The target was the hydrogenase maturation factor HypA from Azospirillum: MHELSLCERLLDLLQEESRRHAFRRVTRIRLAVGQFACVDPDALRFAFDVVRRDTLADGAAVDIVQPPGLVWCDDCACEREVPSRLACCPTCGGQRLSPRGGDDLTLVELEVV

The starting binder was a nanobody, numbered here sequentially along its chain: QVQLQESGGGLVQAGGSLRLSCAASRSISNVIPTNWYRQPPGMQRELVATITSSGRTEYADSVKGRFTISRDRARNTVYLQMNSLKPEDTGVYYCNAWLDQPGPIRFKSYWGQGTQVTVSS

In silico complex, binder last:
């Protein structure tokens, strides 16, 4: 379960943030996990719920959003949003696509006390 | 940036062995897990094995006892030793690594190009 190790690292980083900014508890977390990240949002939420018990993030409201994958289409000379790593441009059908984004797990919002 | 390159795939008889390598283009001290995925013909990509930064390993049920993931930090390489291969192990094998990024909390996923493994009966 690679989601568990990602969530463990996230909690480590949150604890470092709490020492740096002198907060004691997290009340809200918003995570963005891109479509190209190959991470199931439900599996990520389950893993996070397991690892966050009895930590500063226990009880926090958790939001997970899944932005689309971004590619550059050489044939259209522009960026396209795609729902997966499929080989075709949704507009022109071209296959000359270069990844531009949507492969990250990012902490988008953090509320603390 | 990190580039991942798989190698070691090929054609092998059922019951045989292969060792896949995933070489990173530079030392990666900020890796969280490194994974092996496979994509069987006409099927979705599936997680096969994971090794964490601390060296803990996990395996899909279908490969437990036959496959071993390991890491050589000096060579920036992660291996997948595949023993007792079966025709259902046929597919494209992908290396995947998650790296911690500088700045705001952000983890980025990196993939190799894949290496073909074909197991004949």
């Amino acid at each position: 379960m690679h989601e568990l190790s990602l969530c463990e690292r996230l909690l480590d980083l949150l604890q470092e943030e709490s020492r740096r900014h002198a907060f004691r508890r997290v009340t809200r977390i918003r995570l963005a996990v891109g479509q190209f990240a190959c991470v199931d949002p439900d599996a990520l939420r389950f893993a996070f719920d397991v690892v966050r018990r009895d930590t500063l993030a226990d009880g926090a409201a958790v939001d997970i959003v899944q932005p689309p994958g971004l590619v550059w289409c050489d044939d259209c000379a522009c960026e396209r949003e795609v729902p997966s790593r499929l080989a075709c441009c949704p507009t022109c059908g071209g296959q000359r696509l270069s990844p531009r984004g949507g492969d990250d797990l990012t902490l988008v919002e953090l509320e603390v006390v | 940036q990190v580039q991942l390159q798989e190698s070691g795939g090929g054609l092998v008889q059922a019951g045989g062995s292969l060792r896949l390598s995933c070489a990173a283009s530079r030392s990666i001290s900020n890796v969280i897990p490194t994974n092996w995925y496979r994509q069987p013909p006409g099927m979705q990509r599936e997680l096969v094995a994971t090794i964490t930064s601390s060296g803990r390993t996990e395996y899909a049920d279908s490969v437990k006892g036959r496959f071993t993931i390991s890491r050589d930090r000096a060579r920036n390489t992660v291996y997948l030793q595949m023993n007792s291969l079966k025709p259902e192990d046929t597919g494209v094998y992908y290396c995947n690594a998650w790296l911690d990024q500088p700045g705001p909390i952000r983890f980025k996923s990196y993939w190799g190009q894949g290496t073909q493994v074909t197991v004949s009966s």

The site on HypA comprised its N-terminal helix, a patch around Cys38, and a strand running from Asp104 to Leu107. The nanobody's CDR3 paired with that strand through backbone hydrogen bonds and laid Trp98, Ile105 and Phe107 against a leucine-rich surface. CDR1 and CDR2 met the target's N-terminus and helix, while framework residues covered its Cys38. All structures and effects described here were computed, and none was measured by experiment.

The first mutant combined Trp98Phe, Ile105His and Arg106Lys, and was flagged as probably far looser than the starting design, which remained the running best. In CDR3, Trp98 and Ile105 had packed against target leucines, and Arg106 had formed a salt bridge with target Asp104. The mutant could not be placed reliably on HypA, and the loss could not be assigned to any one mutation.

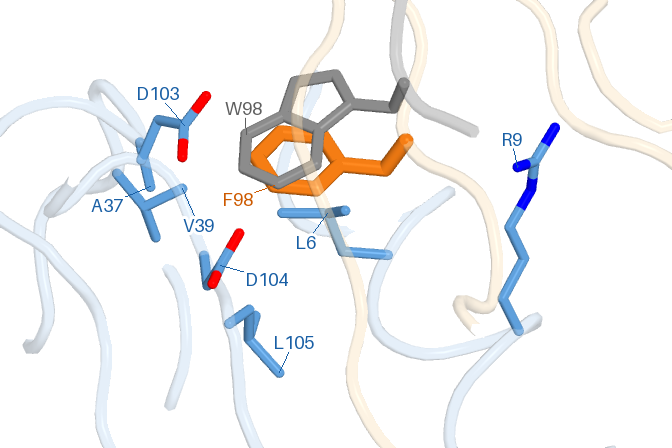
Trp98Phe is shown with the old side chain in gray, the new one in orange, and target residues including Leu6, Val39 and Leu105 in blue. Only one of the repeated predictions is pictured each time, with dashes for its possible hydrogen bonds; a bond that most other predictions lack is treated as absent in the text.

The Asn35His mutant seemed, in the prediction, to bind much less strongly than the running best. Asn35, in CDR1, had rested against target His2, and with histidine in its place no dependable binding arrangement emerged. The larger ring may have been hard to accommodate there.

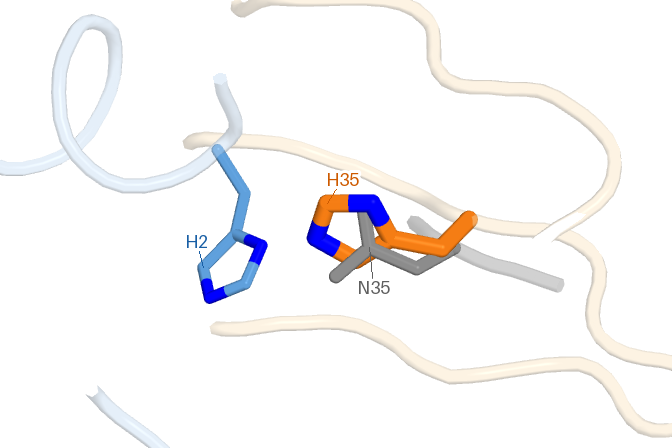
Asn35His is shown beside target His2.

The predicted effect of Arg106Gln on affinity was beneficial. This CDR3 position gave up its salt bridge with target Asp104, but glutamine still lay against that residue and hydrogen-bonded to both it and target Thr106. A neutral amide, able to donate and accept hydrogen bonds, apparently suited this polar face of the strand better than a long, charged side chain. The mutation was carried forward.

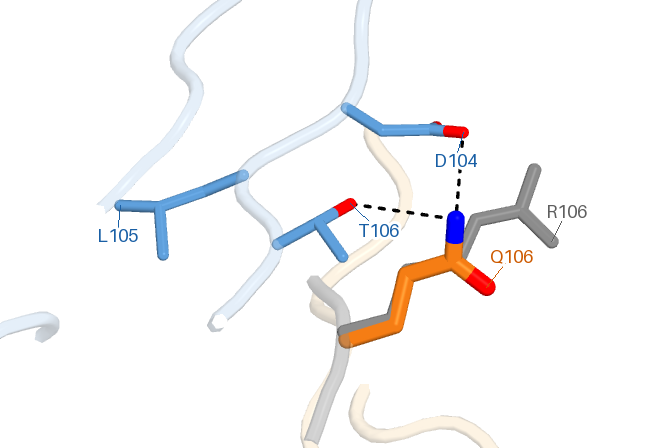
Arg106Gln is shown with target Asp104, Leu105 and Thr106.

After Glu58Phe, modelled binding remained comparable to that of the running best. In CDR2, Glu58 had touched target Met1 and hydrogen-bonded to its backbone. Phenylalanine kept only the packing, while binder Pro33 gained contact with target Ser5. The gains and losses may have roughly cancelled, and the mutant was set aside.

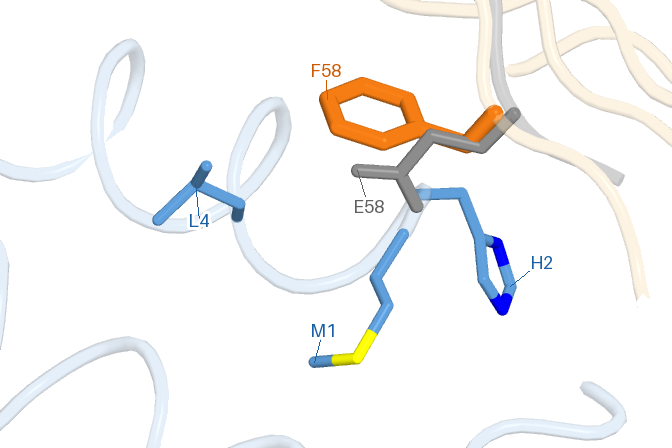
Glu58Phe is shown with target Met1, His2 and Leu4.

Ser109Ile was computed to be highly unfavorable. In the running best, this CDR3 serine only grazed target Asp103 and Asp104, yet the mutant yielded no credible complex. Those light contacts did not explain the loss, although a position that contributes little can still lack room for a bulkier side chain.

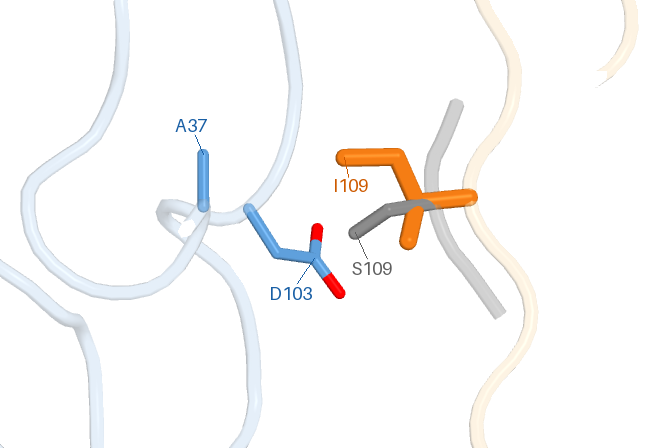
Ser109Ile is overlaid on the earlier design's pose, near target Ala37 and Asp103.

The prediction flagged Asn35Thr as probably much looser than the running best. Asn35 had both packed against and hydrogen-bonded to target His2, which threonine hardly reached. Among other shifts, binder Tyr37 lost its hydrogen bond to the backbone of target Cys38. The short, branched side chain seemingly left His2 poorly supported in these surroundings.

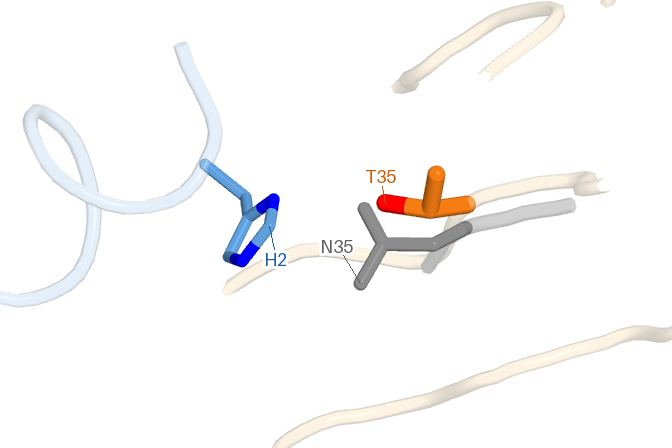
Asn35Thr is shown beside target His2.

The Trp98Asp mutant appeared, by computation, to bind far less strongly than the running best. Trp98 had spread across target Leu6, Ala37, Val39, Asp104 and Leu105, and the mutant had no trustworthy placement. Aspartate would put a small, charged group on a mostly nonpolar surface and close to another acid, which was probably costly on both counts.

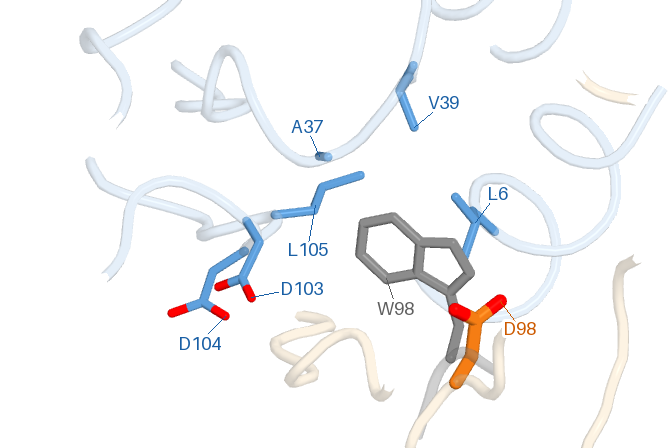
Trp98Asp is overlaid on the earlier design's pose, among target residues including Leu6, Val39, Asp104 and Leu105.

The expected effect of Asp100Gln on affinity was detrimental. Asp100, in CDR3, had formed a salt bridge with Arg9 on the target helix. Glutamine hydrogen-bonded to that arginine and touched target Leu13, but these contacts apparently did not make up for the missing charge. A salt bridge between binder Lys108 and target Asp104 also disappeared.

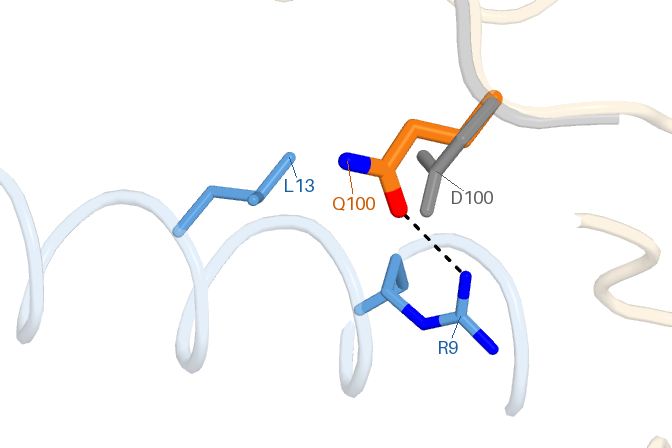
Asp100Gln is shown with target Arg9 and Leu13.

After Thr52Tyr, Arg56Ile and Ser109Arg together, predicted binding deteriorated sharply. Binder Thr52 and Ser109 had only brushed the target, whereas Arg56, in CDR2, had formed a salt bridge with target Glu8. The mutant thus removed a charge pair and enlarged two small residues at once. No reliable complex emerged, and the causes could not be separated.

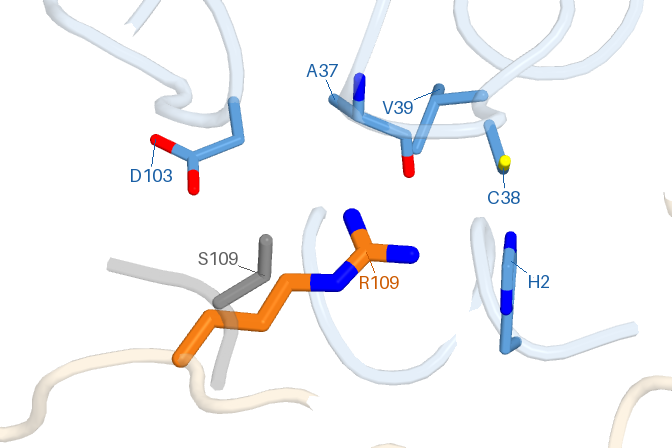
Ser109Arg is overlaid on the earlier design's pose, near target residues including Ala37, Cys38 and Asp103.

Thr50Met was predicted to be strongly unfavorable. Both the old and the new CDR2 side chain lay against target His2, but binder Pro33 lost contact with target Leu6, and binder Glu58 with target Met1. The longer methionine may have crowded the target's N-terminus and displaced the neighboring contacts.

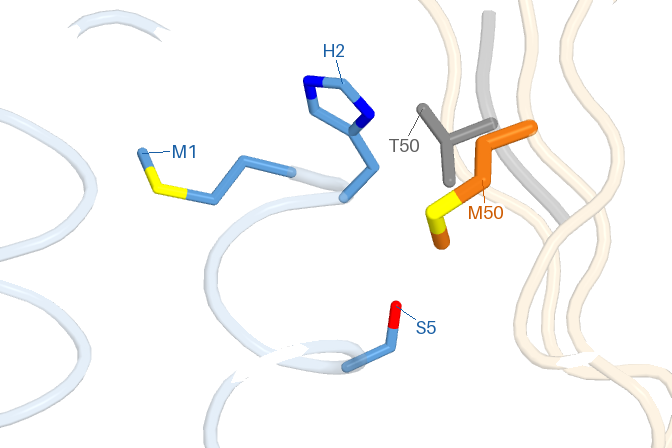
Thr50Met is shown with target Met1, His2 and Ser5.

Modelling flagged Ile105Leu as probably looser than the running best. Leucine preserved the backbone hydrogen bond with target Leu107 and the packing against target Leu13 and Leu107, but no longer reached target Leu10. Next door, binder Gln106 lost its hydrogen bond to target Thr106. Because leucine and isoleucine are isomers, the difference probably came from shape.

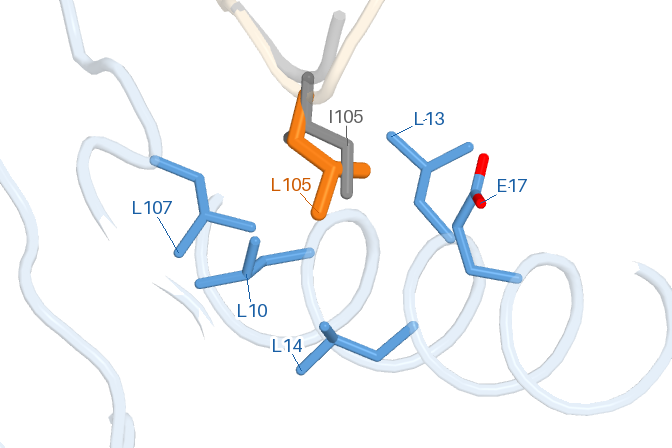
Ile105Leu is shown with target residues including Leu10, Leu13 and Leu107.

The Phe107Glu mutant seemed, as modelled, to bind far less strongly than the running best. This CDR3 phenylalanine had sat between the target's helix and strand, against Leu6, Arg9, Leu10, Leu13 and Leu105. The mutant could not be positioned with confidence. Burying a carboxylate among leucines probably cost more than the nearby arginine could repay.

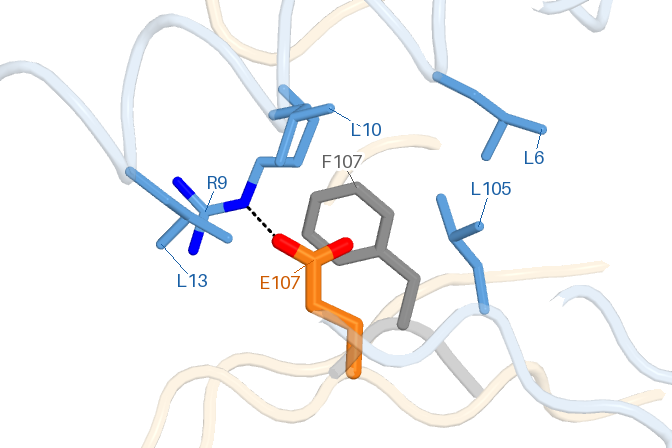
Phe107Glu is shown with target Leu6, Arg9, Leu10, Leu13 and Leu105.

The computed effect of Phe107Ile on affinity was detrimental. Isoleucine kept contact with target Arg9 and Leu105, including the backbone hydrogen bond to the latter, but lost target Leu6, Leu10 and Leu13. Neighboring CDR3 residues gained contacts, while binder Arg56 lost its salt bridge with target Glu8. Being hydrophobic was apparently not enough without the ring's reach.

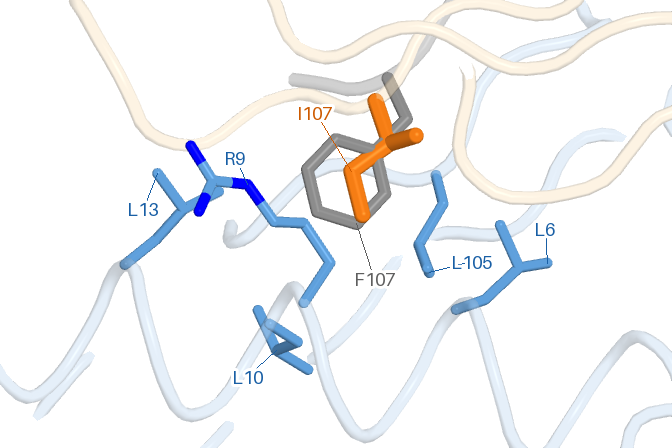
Phe107Ile is shown with target Leu6, Arg9, Leu10, Leu13 and Leu105.

After Pro33Asn, predicted binding improved. Proline, in CDR1, had rested against target His2 and Leu6. Asparagine instead hydrogen-bonded to target Ser5 and the backbone of His2, although binder Asn35 lost its own hydrogen bond to that histidine. The polar groups at the start of the helix probably favored an amide over a ring that cannot donate hydrogen bonds. Pro33Asn joined Arg106Gln in the running best.

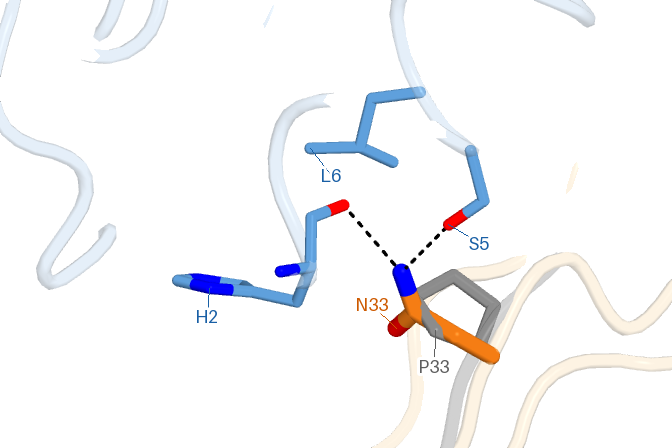
Pro33Asn is shown with target His2, Ser5 and Leu6.

The combination of Asn35Gly, Thr50Ser and Glu58Phe was computed to be favorable. Gly35 made no lasting contact with HypA, but Ser50 added a hydrogen bond to its packing against target His2, and Phe58 covered target Met1 and His2, where glutamate had by then only skimmed Met1. Binder Asn33 and Tyr37 lost hydrogen bonds to the target backbone. Glu58Phe alone had made little difference earlier, so the smaller residues may have let His2 settle against the new ring, but no single mutation could be credited. All three were carried forward.

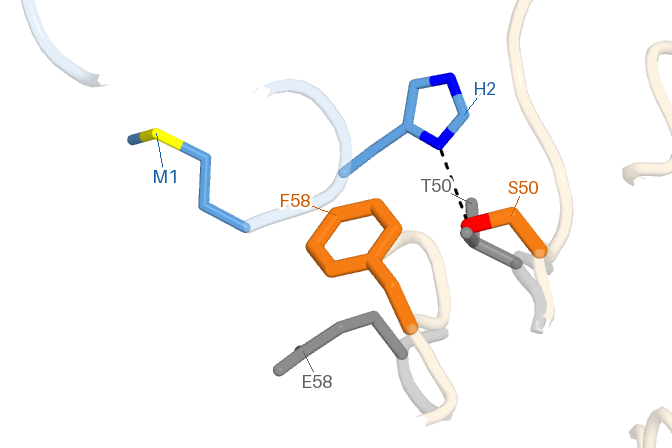
Glu58Phe and Thr50Ser are shown with target Met1 and His2.

The prediction flagged Phe107Trp as probably far looser than the new running best. Tryptophan touched the same target residues as phenylalanine, so its own contacts did not explain the drop. Nearby, binder Gln106 lost its hydrogen bond to target Thr106 and binder Lys108 its salt bridge with target Asp104, while binder Ser109 gained backbone pairing with target Asp103. The larger ring may have shifted CDR3 against the strand.

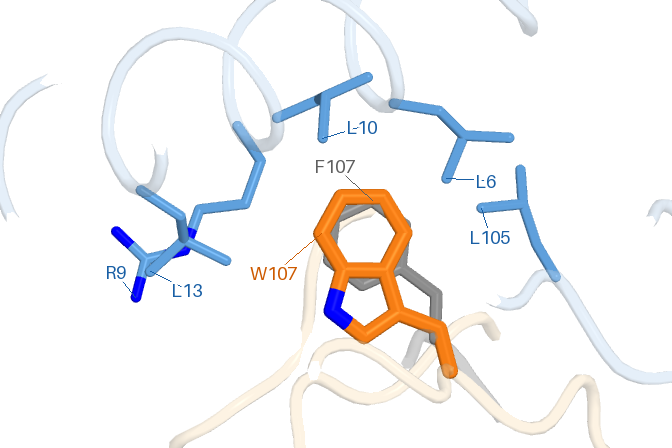
Phe107Trp is shown with target Leu6, Arg9, Leu10, Leu13 and Leu105.

The Trp98Val mutant appeared, in the prediction, to bind much less strongly than the running best. Valine reached only target Leu6, giving up the target's Ala37, Val39, Asp104 and Leu105, and binder Ser50 no longer packed against target His2. A small hydrophobic side chain seemingly could not span the surface that the indole ring had covered.

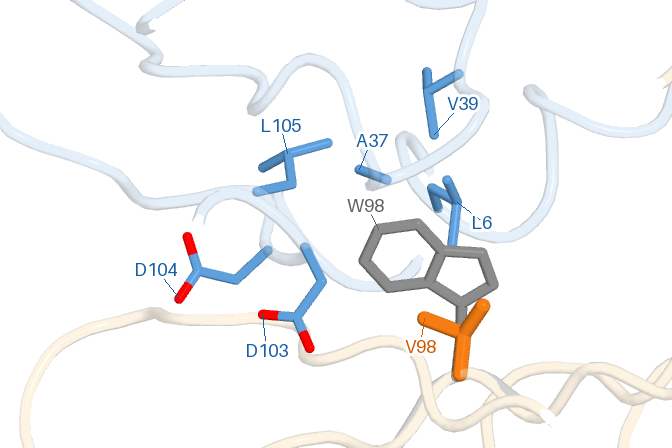
Trp98Val is shown with target residues including Leu6, Ala37, Val39 and Leu105.

The expected joint effect of Phe58Leu, Ile105Val and Ser109Met on affinity was severely detrimental. Binder Phe58 had covered target Met1 and His2, Ile105 had lain against target Leu13 and Leu107, and Ser109 had hydrogen-bonded to the backbone of target Asp103. How the mutant would sit on HypA was uncertain. Shrinking two hydrophobic side chains and enlarging the serine could each have contributed, but their effects could not be told apart.

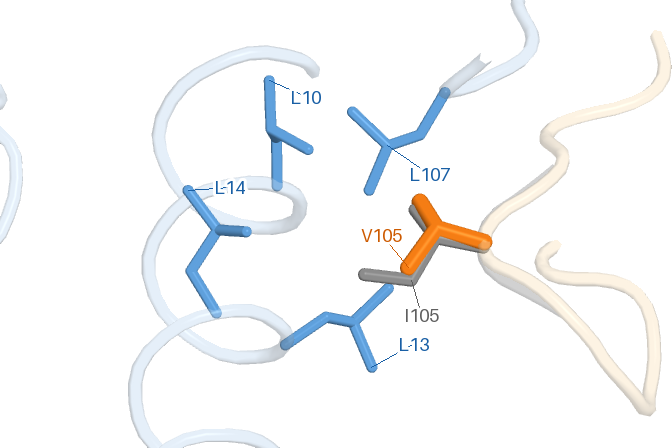
Ile105Val is shown with target Leu10, Leu13, Leu14 and Leu107.

After Trp98Ile, modelled binding deteriorated greatly. Whereas tryptophan had linked the target's helix, its strand and the patch around its Val39, the mutant gave no convincing complex. As with valine, a branched aliphatic side chain was probably a poor substitute for a broad, flat ring.

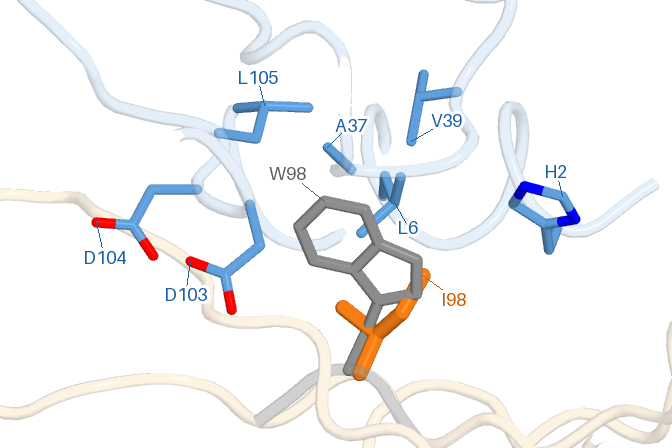
Trp98Ile is shown with target residues including Leu6, Ala37, Val39 and Leu105.

The best design overall carried Pro33Asn, Asn35Gly, Thr50Ser, Glu58Phe and Arg106Gln. Its interface was modelled with confidence, and it was predicted to bind far better than the starting nanobody. Its sequence was: QVQLQESGGGLVQAGGSLRLSCAASRSISNVINTGWYRQPPGMQRELVASITSSGRTFYADSVKGRFTISRDRARNTVYLQMNSLKPEDTGVYYCNAWLDQPGPIQFKSYWGQGTQVTVSS

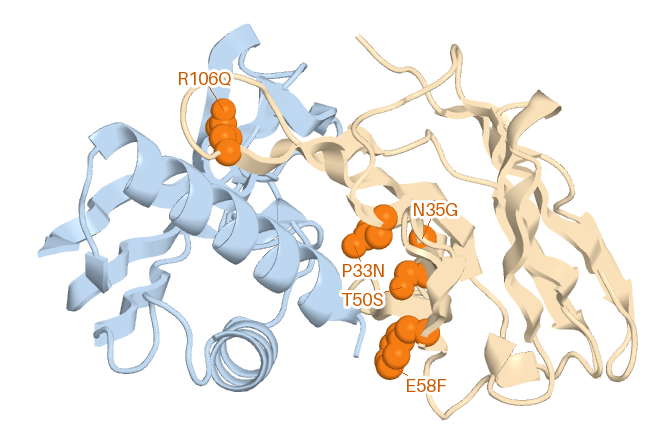
The whole final complex is shown with the target in pale blue, the binder in pale orange, and the side chains that differ from the start as orange spheres.

Against HypA, the predictions favored a CDR3 that paired with the target strand and held three hydrophobic side chains of particular shapes against the leucine-rich surface: the broad indole of Trp98, the branched Ile105 and the single ring of Phe107. Around that core they favored an acid at binder position 100, facing target Arg9, and neutral amides at positions 33 and 106, hydrogen-bonding to the helix and the strand. At the target's Met1 and His2, they favored the binder's small Gly35 and Ser50 with the aromatic Phe58, taken as a set. They argued against smaller or charged replacements at binder positions 98 and 107, a larger ring at 107, leucine at 105, and added bulk at 35, 50 or 109.